Engineer: The target is a macro domain-containing protein: MNAFHQDGSRPAADQIFVFGSNLSGIHGGGAARAAYDYYGAEWGVRGSVGMTGHCYAIPTKAEGITHTLDLDDIRVFIDAFVAYTKAHPNLKFFVTRVGCGLAGLKDEDIAPMFKGAVNCDFAEEWKPYLE

The starting design is an 82-residue minibinder: PTEEQRRALDDNIRRLYSLAKQVIHAETDEERRSLLDEAEDAFDRFLGVGGYTPKDLRYAVHLYAAVEARNGEDTTAVFALT

In silico complex, binder last:
């Protein structure tokens, strides 16, 4: 059963901070900057995809932050994340509105891709898409 | 990696990425299984090239896991490689 957090909430200590990254791991702003500043996300390629510090990075922007990835590109990485949650049933995740900040993607396009993820605490705005 | 290894690693990562995108749109279990078989071949070839960096392995694992997941496979073993 997944949960939903209100805007402005912070992850609990045992929740992995899930954020939208670029493929270079340049965590300069938005949720990526918070991941870098507060939750141990690594700068560079080590922090660009998957577990990094107390975070999980899902790429939504290309190398060098040149453009937002296509939805199919992002879906590949979200599919990997959903699989990761199922493979690690003892881990808990605090999921930001991945891709819906600086990358400019819409909740209605991204949120449904997270269906099937387990032990996730999603943004309240995603509730209509995930139930 | 050597120049030859770099090319071979990139070829297999590119193939994995293409397969992971294709499996999203697969309409039948037979089609999904076929794509998984191809992804397994690409992943095995990637591992067999040698000389891959931690970045290479992280991407290849995540791409292959995405194909496994779409086929309902347990991804625990592949994620353990990273």
């Amino acid at each position: 059963m997944n949960a939903f957090h209100q805007d402005g909430s912070r992850p609990a200590a045992d929740q992995i901070f899930v954020f939208g990254s670029n493929l270079s791991g340049i965590h300069g702003g938005g949720a990526a900057r918070a991941a870098y500043d507060y939750y141990g996300a690594e700068w560079g390629v080590r922090g660009s995809v998957g577990m990094t510090g107390h975070c999980y990075a899902i790429p939504t922007k290309a190398e060098g932050i040149t453009h937002t990835l296509d939805l199919d590109d992002i879906r590949v990485f979200i599919d990997a994340f959903v699989a990761y949650t199922k493979a690690h049933p003892n881990l808990k995740f605090f999921v930001t509105r991945v891709g819906c900040g600086l990358a400019g993607l819409k909740d209605e396009d991204i949120a449904p891709m997270f269906k099937g993820a387990v032990n996730c605490d999603f943004a309240e705005e995603w509730k209509p898409y995930l139930e | 990696p050597t120049e030859e290894q770099r090319r071979a690693l990139d070829d297999n990562i590119r193939r994995l990425y293409s397969l992971a995108k294709q499996v999203i749109h697969a309409e039948t279990d037979e089609e999904r299984r076929s794509l998984l078989d191809e992804a397994e071949d690409a992943f095995d070839r990637f591992l067999g090239v040698g000389g891959y960096t931690p970045k290479d392995l992280r991407y290849a694992v995540h791409l292959y896991a995405a194909v496994e997941a779409r086929n309902g496979e347990d991804t625990t073993a592949v994620f353990a490689l990273t």

Where does it sit?

Analyst: Mostly along the target helix running from D72 to A87, which offers acidic D72, D73 and D79, a hydrophobic patch at V76 and F77, and then A80, A83 and Y84. Binder helix 1 covers the D72 end, helix 3 covers the middle and the target loop around V49, and helix 4 covers the far end. Both the structures and the binding changes reflect a model's predictions for each variant, not measurements.

Engineer: Call the best design so far the template. What does A66->E do in binder helix 3?

Analyst: It underperforms badly in silico. Binder A66 rests against target V76, whereas the glutamate design has no reliable placement. A larger, charged side chain probably fits poorly against this hydrophobic patch.

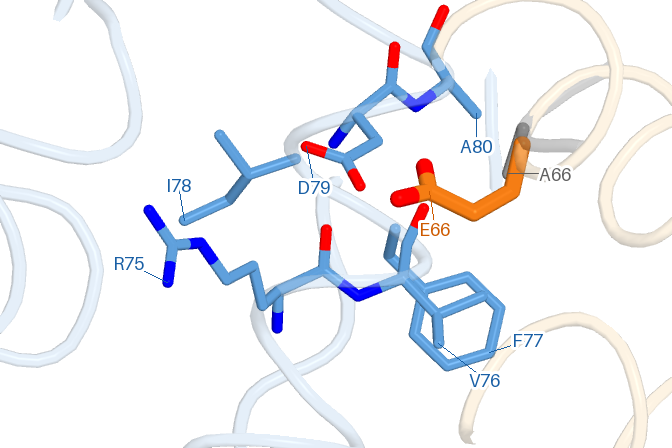
A66->E overlaid on the earlier pose near target V76, F77 and D79, with the old side chain gray, the new one orange and target residues blue. Here and below, any dashes link polar atoms that lie close in one sampled model; the text follows the consensus of the predictions, so the two can differ.

Engineer: And Y59->M, in the same helix?

Analyst: That is a predicted gain, and it becomes the template. The tyrosine hydrogen-bonds to the backbone of target L23 and lies against L23 and V49. Methionine trades those contacts for target F77, suggesting that a flexible, nonpolar chain suits this spot.

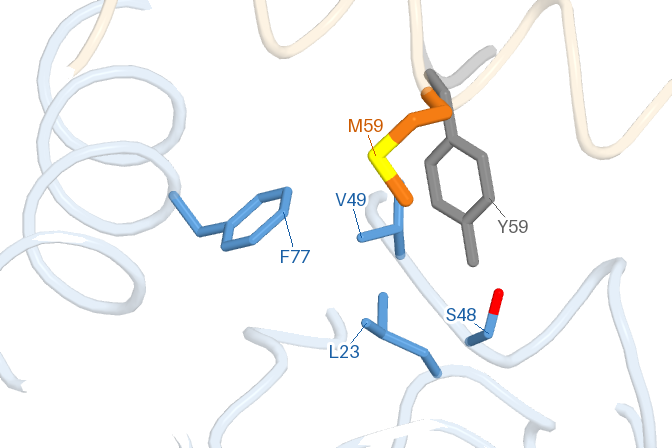
Y59->M with target L23, V49 and F77.

Engineer: How about Y17->R in helix 1 with T82->I at the binder's tail?

Analyst: The pair outperforms the template in silico, so both carry forward. Binder Y17 hydrogen-bonds to target D73 and touches D73, V76 and F77; arginine instead forms a salt bridge with D73. Binder K21 also gains a salt bridge to target D70. Position 82 has no lasting contact either way. Charge pairing is a plausible reason, but neither change is tested alone.

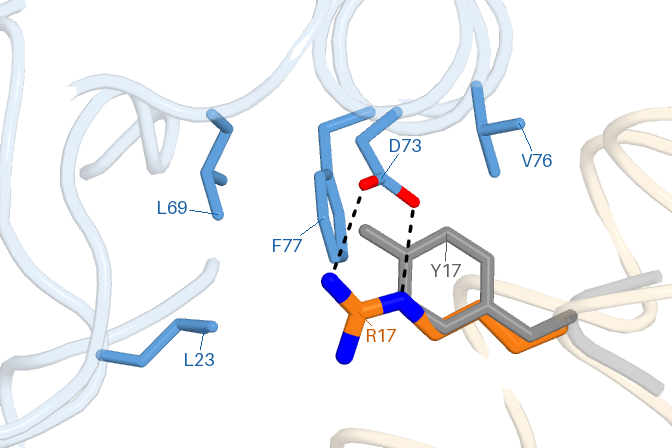
Y17->R with target D73, V76 and F77.

Engineer: What happens with F79->Y in helix 4?

Analyst: It makes a much poorer predicted binder. The phenylalanine lies against target A80, A83 and Y84. Tyrosine keeps the last two and hydrogen-bonds to the A80 backbone. Burying its hydroxyl may cost more than that bond returns.

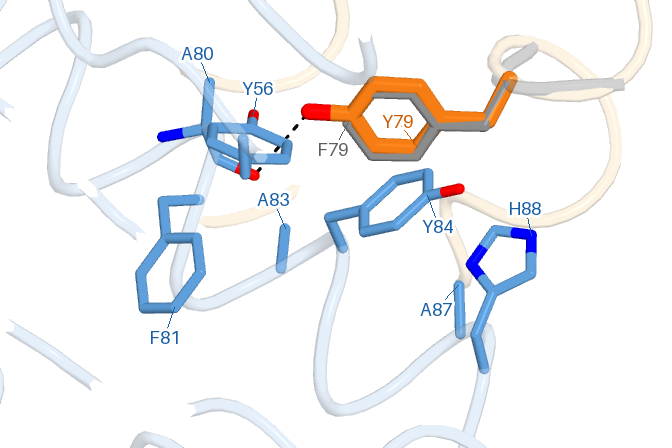
F79->Y with target A80, A83 and Y84.

Engineer: And L63->F in helix 3?

Analyst: A large predicted loss. The leucine sits against target F77, and with phenylalanine the model cannot place the binder with confidence. The rigid ring may be too bulky for the space.

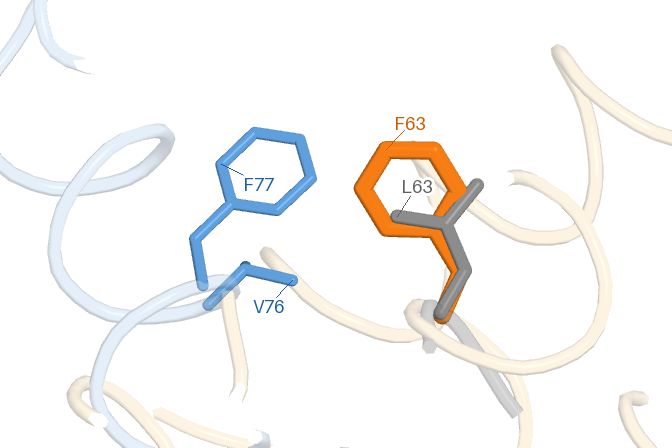
L63->F overlaid on the earlier pose beside target V76 and F77.

Engineer: What about A66->M?

Analyst: It underperforms by a wide margin in silico. Where alanine touches target V76, methionine reaches V76, F77 and A80, but the binder sits differently. Since charged and nonpolar replacements both fare badly, size is the likely problem.

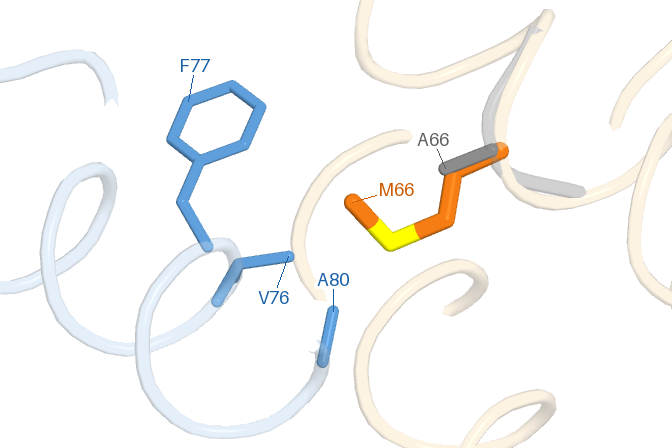
A66->M near target V76, F77 and A80, with the old binder overlaid on the new pose.

Engineer: How do R14->A and I24->Q fare together in helix 1?

Analyst: They bring a steep predicted loss. Binder R14 has no persistent target contact, while I24 leans on target D72 and R75. The new design has no dependable pose. Losing the isoleucine's packing could matter, but the two effects cannot be separated.

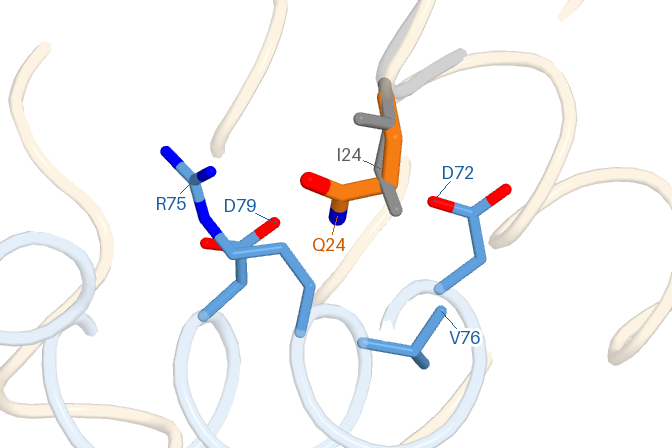
I24->Q overlaid on the earlier pose near target D72 and R75.

Engineer: And K55->A in helix 3?

Analyst: This is a better predicted binder and the new template. Lysine and alanine both touch target V45. Elsewhere, binder R58 gains a hydrogen bond to the backbone of target R46 and binder M59 picks up target V49, while binder F79 loses target A80. The shorter side chain may let helix 3 settle against the target loop.

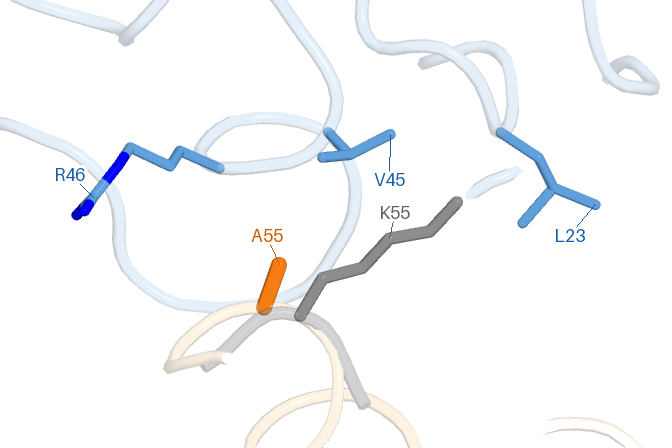
K55->A with target L23, V45 and R46.

Engineer: What does F79->L do?

Analyst: It underperforms heavily in silico. Leucine keeps the phenylalanine's contacts with target A83 and Y84, and binder R58 adds packing against target R46, so the contacts do not explain the drop. Perhaps a broad aromatic face matters here.

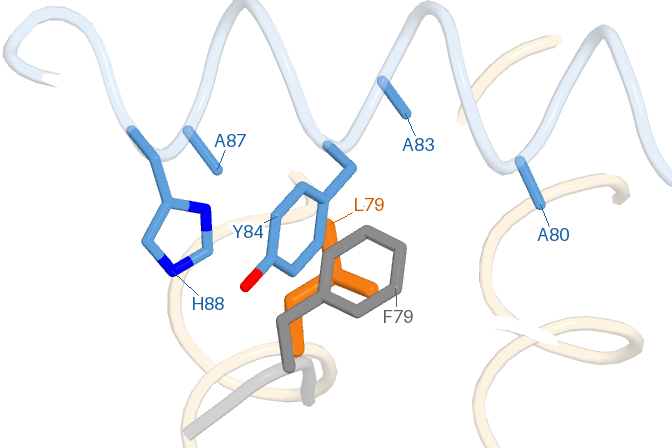
F79->L with target A83 and Y84.

Engineer: And A20->L in helix 1?

Analyst: The predicted loss is large. Binder A20 sits against target V76, as binder A66 does, and the leucine design finds no convincing placement. There is probably little room for a longer side chain.

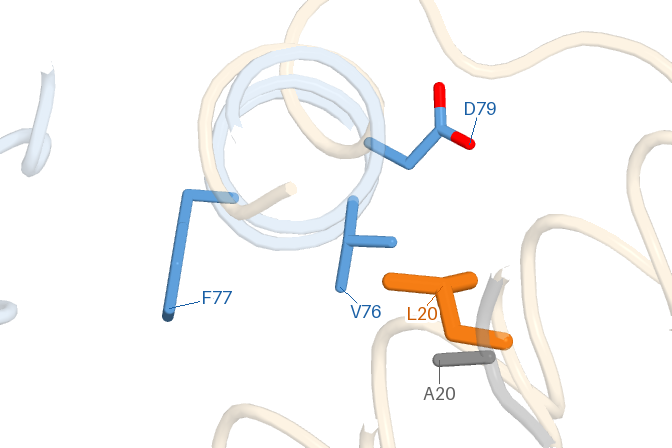
A20->L overlaid on the earlier pose near target V76, F77 and D79.

Engineer: How does M59->L compare?

Analyst: It is about level in silico, so the template keeps methionine. Methionine touches target V49 and F77, and leucine retains only F77. Either nonpolar, nonaromatic chain seems to serve.

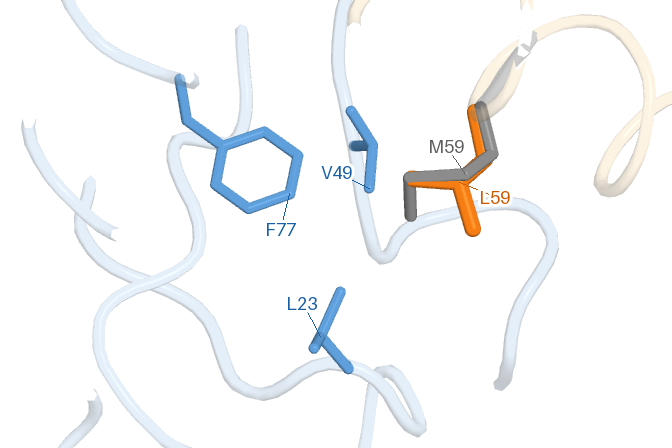
M59->L with target L23, V49 and F77.

Engineer: What about F79->W?

Analyst: Predicted binding is essentially unchanged, and phenylalanine stays. Tryptophan keeps target A83 and Y84 and adds A80 and H88, to no evident benefit. Alongside tyrosine and leucine, this suggests a preference for an aromatic ring without a hydroxyl.

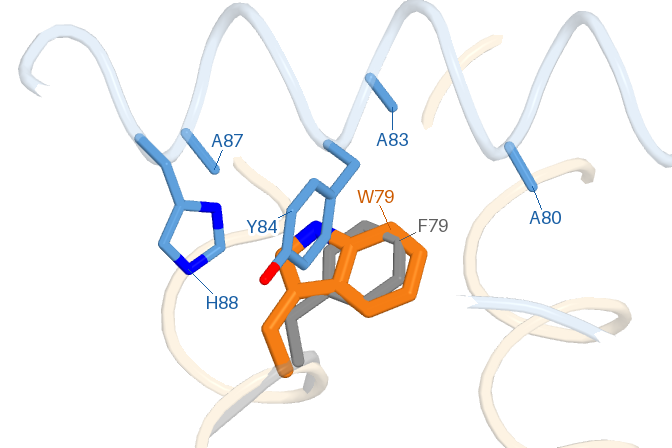
F79->W with target A80, A83, Y84 and H88.

Engineer: And T75->L, also in helix 4?

Analyst: That design is a far poorer predicted binder. Threonine and leucine both contact target A83, so the contacts leave the result unexplained. The threonine's smaller size or its polarity may matter.

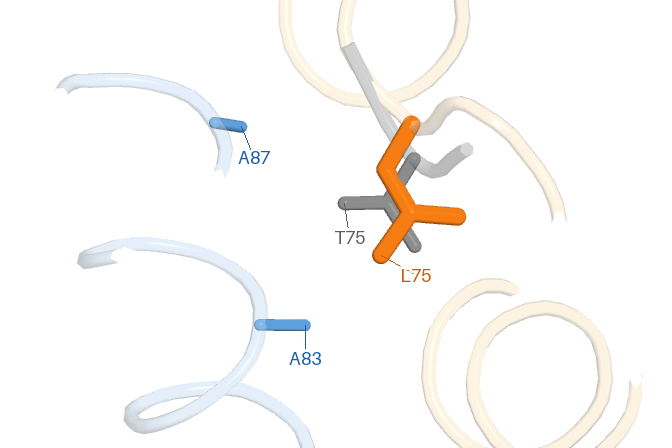
T75->L with target A83 and A87.

Engineer: What if A20->V accompanies T75->L?

Analyst: Together they greatly underperform the template in silico. Binder A20 and T75 touch target V76 and A83 respectively, but the new design cannot be placed reliably. T75->L alone already gives a large predicted loss, so the valine's own effect is unknown.

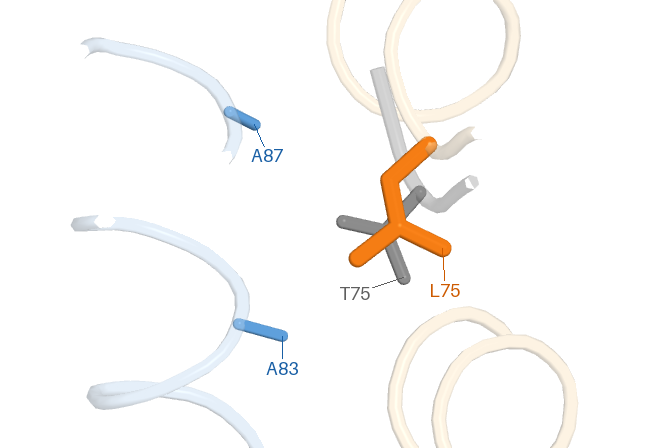
T75->L, from the paired design, with target A83 and A87.

Engineer: How about A20->W with P54->Y in helix 3?

Analyst: The result is a severe predicted loss. In the template, binder A20 meets target V76 and binder P54 only grazes target R46; with both changed, the pose is uncertain. Crowding by tryptophan would fit the leucine result at position 20, though replacing the proline could also contribute.

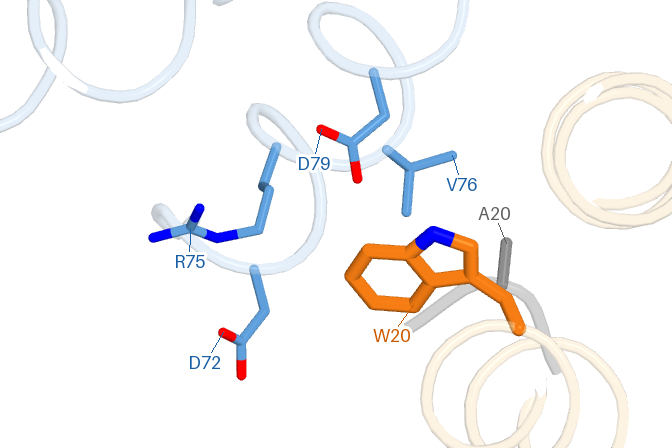
A20->W with target D72, R75, V76 and D79.

Engineer: And A66->I with R70->Y, both in helix 3?

Analyst: This is a much poorer predicted binder, and its pose shifts. Binder position 66 moves from target V76 to F77. Binder R70 forms a salt bridge with target D79, despite lying near the positive target R75, whereas tyrosine merely brushes target A80 and A83. Added bulk at 66 and the lost salt bridge are both plausible causes.

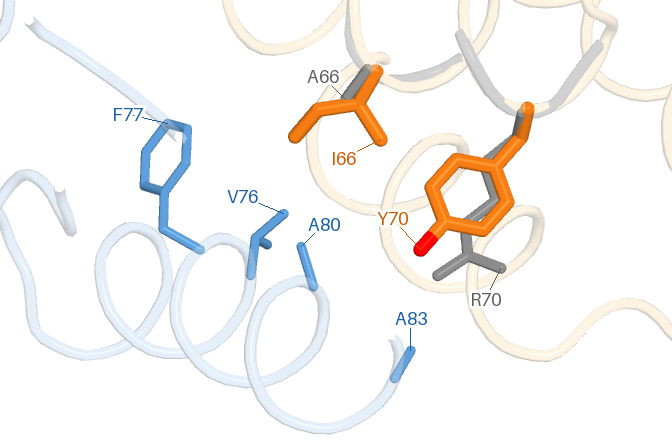
A66->I and R70->Y near target V76, F77, A80 and A83, with the old binder overlaid on the new pose.

Engineer: Which design comes out best overall?

Analyst: The one carrying Y17->R, K55->A, Y59->M and T82->I. It far outperforms the start in silico, and its interface is predicted with confidence. Its sequence is: PTEEQRRALDDNIRRLRSLAKQVIHAETDEERRSLLDEAEDAFDRFLGVGGYTPADLRMAVHLYAAVEARNGEDTTAVFALI

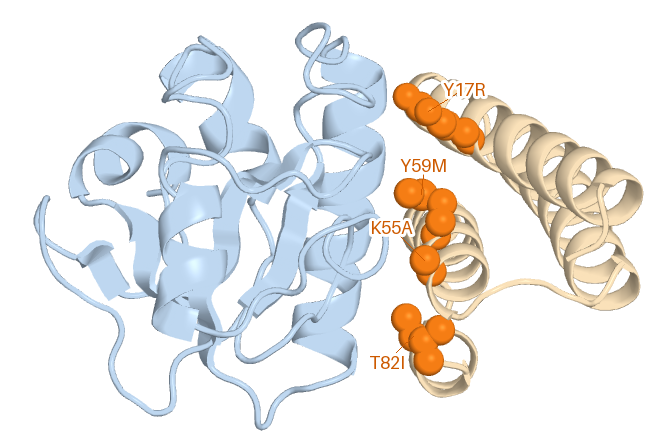
The whole final complex, with the target pale blue, the binder pale orange and side chains that differ from the start as orange spheres.

Engineer: So what does this target want from a binder?

Analyst: The predictions favor positive side chains facing its aspartates: binder R17 and K21 at target D73, K21 also at target D70, and binder R70 at target D79, though none is tested in isolation. Around target V76 they favor alanine at binder positions 20 and 66. Against target F77 they favor methionine or leucine at binder 59 and leucine at 63.

By the target loop, they prefer alanine to lysine at binder 55, with binder R58 hydrogen-bonding to the target backbone. Binder H25 and H62 hydrogen-bond to target D72 and Y56 respectively, but no design varies them. Over target A83 and Y84, the predictions favor threonine at binder 75 and phenylalanine or tryptophan at 79.

On the binder, they argue against extra bulk at 20, 63 and 66, leucine at 75 or 79, and tyrosine at 79. An added contact or hydrogen bond does not by itself make a better predicted binder.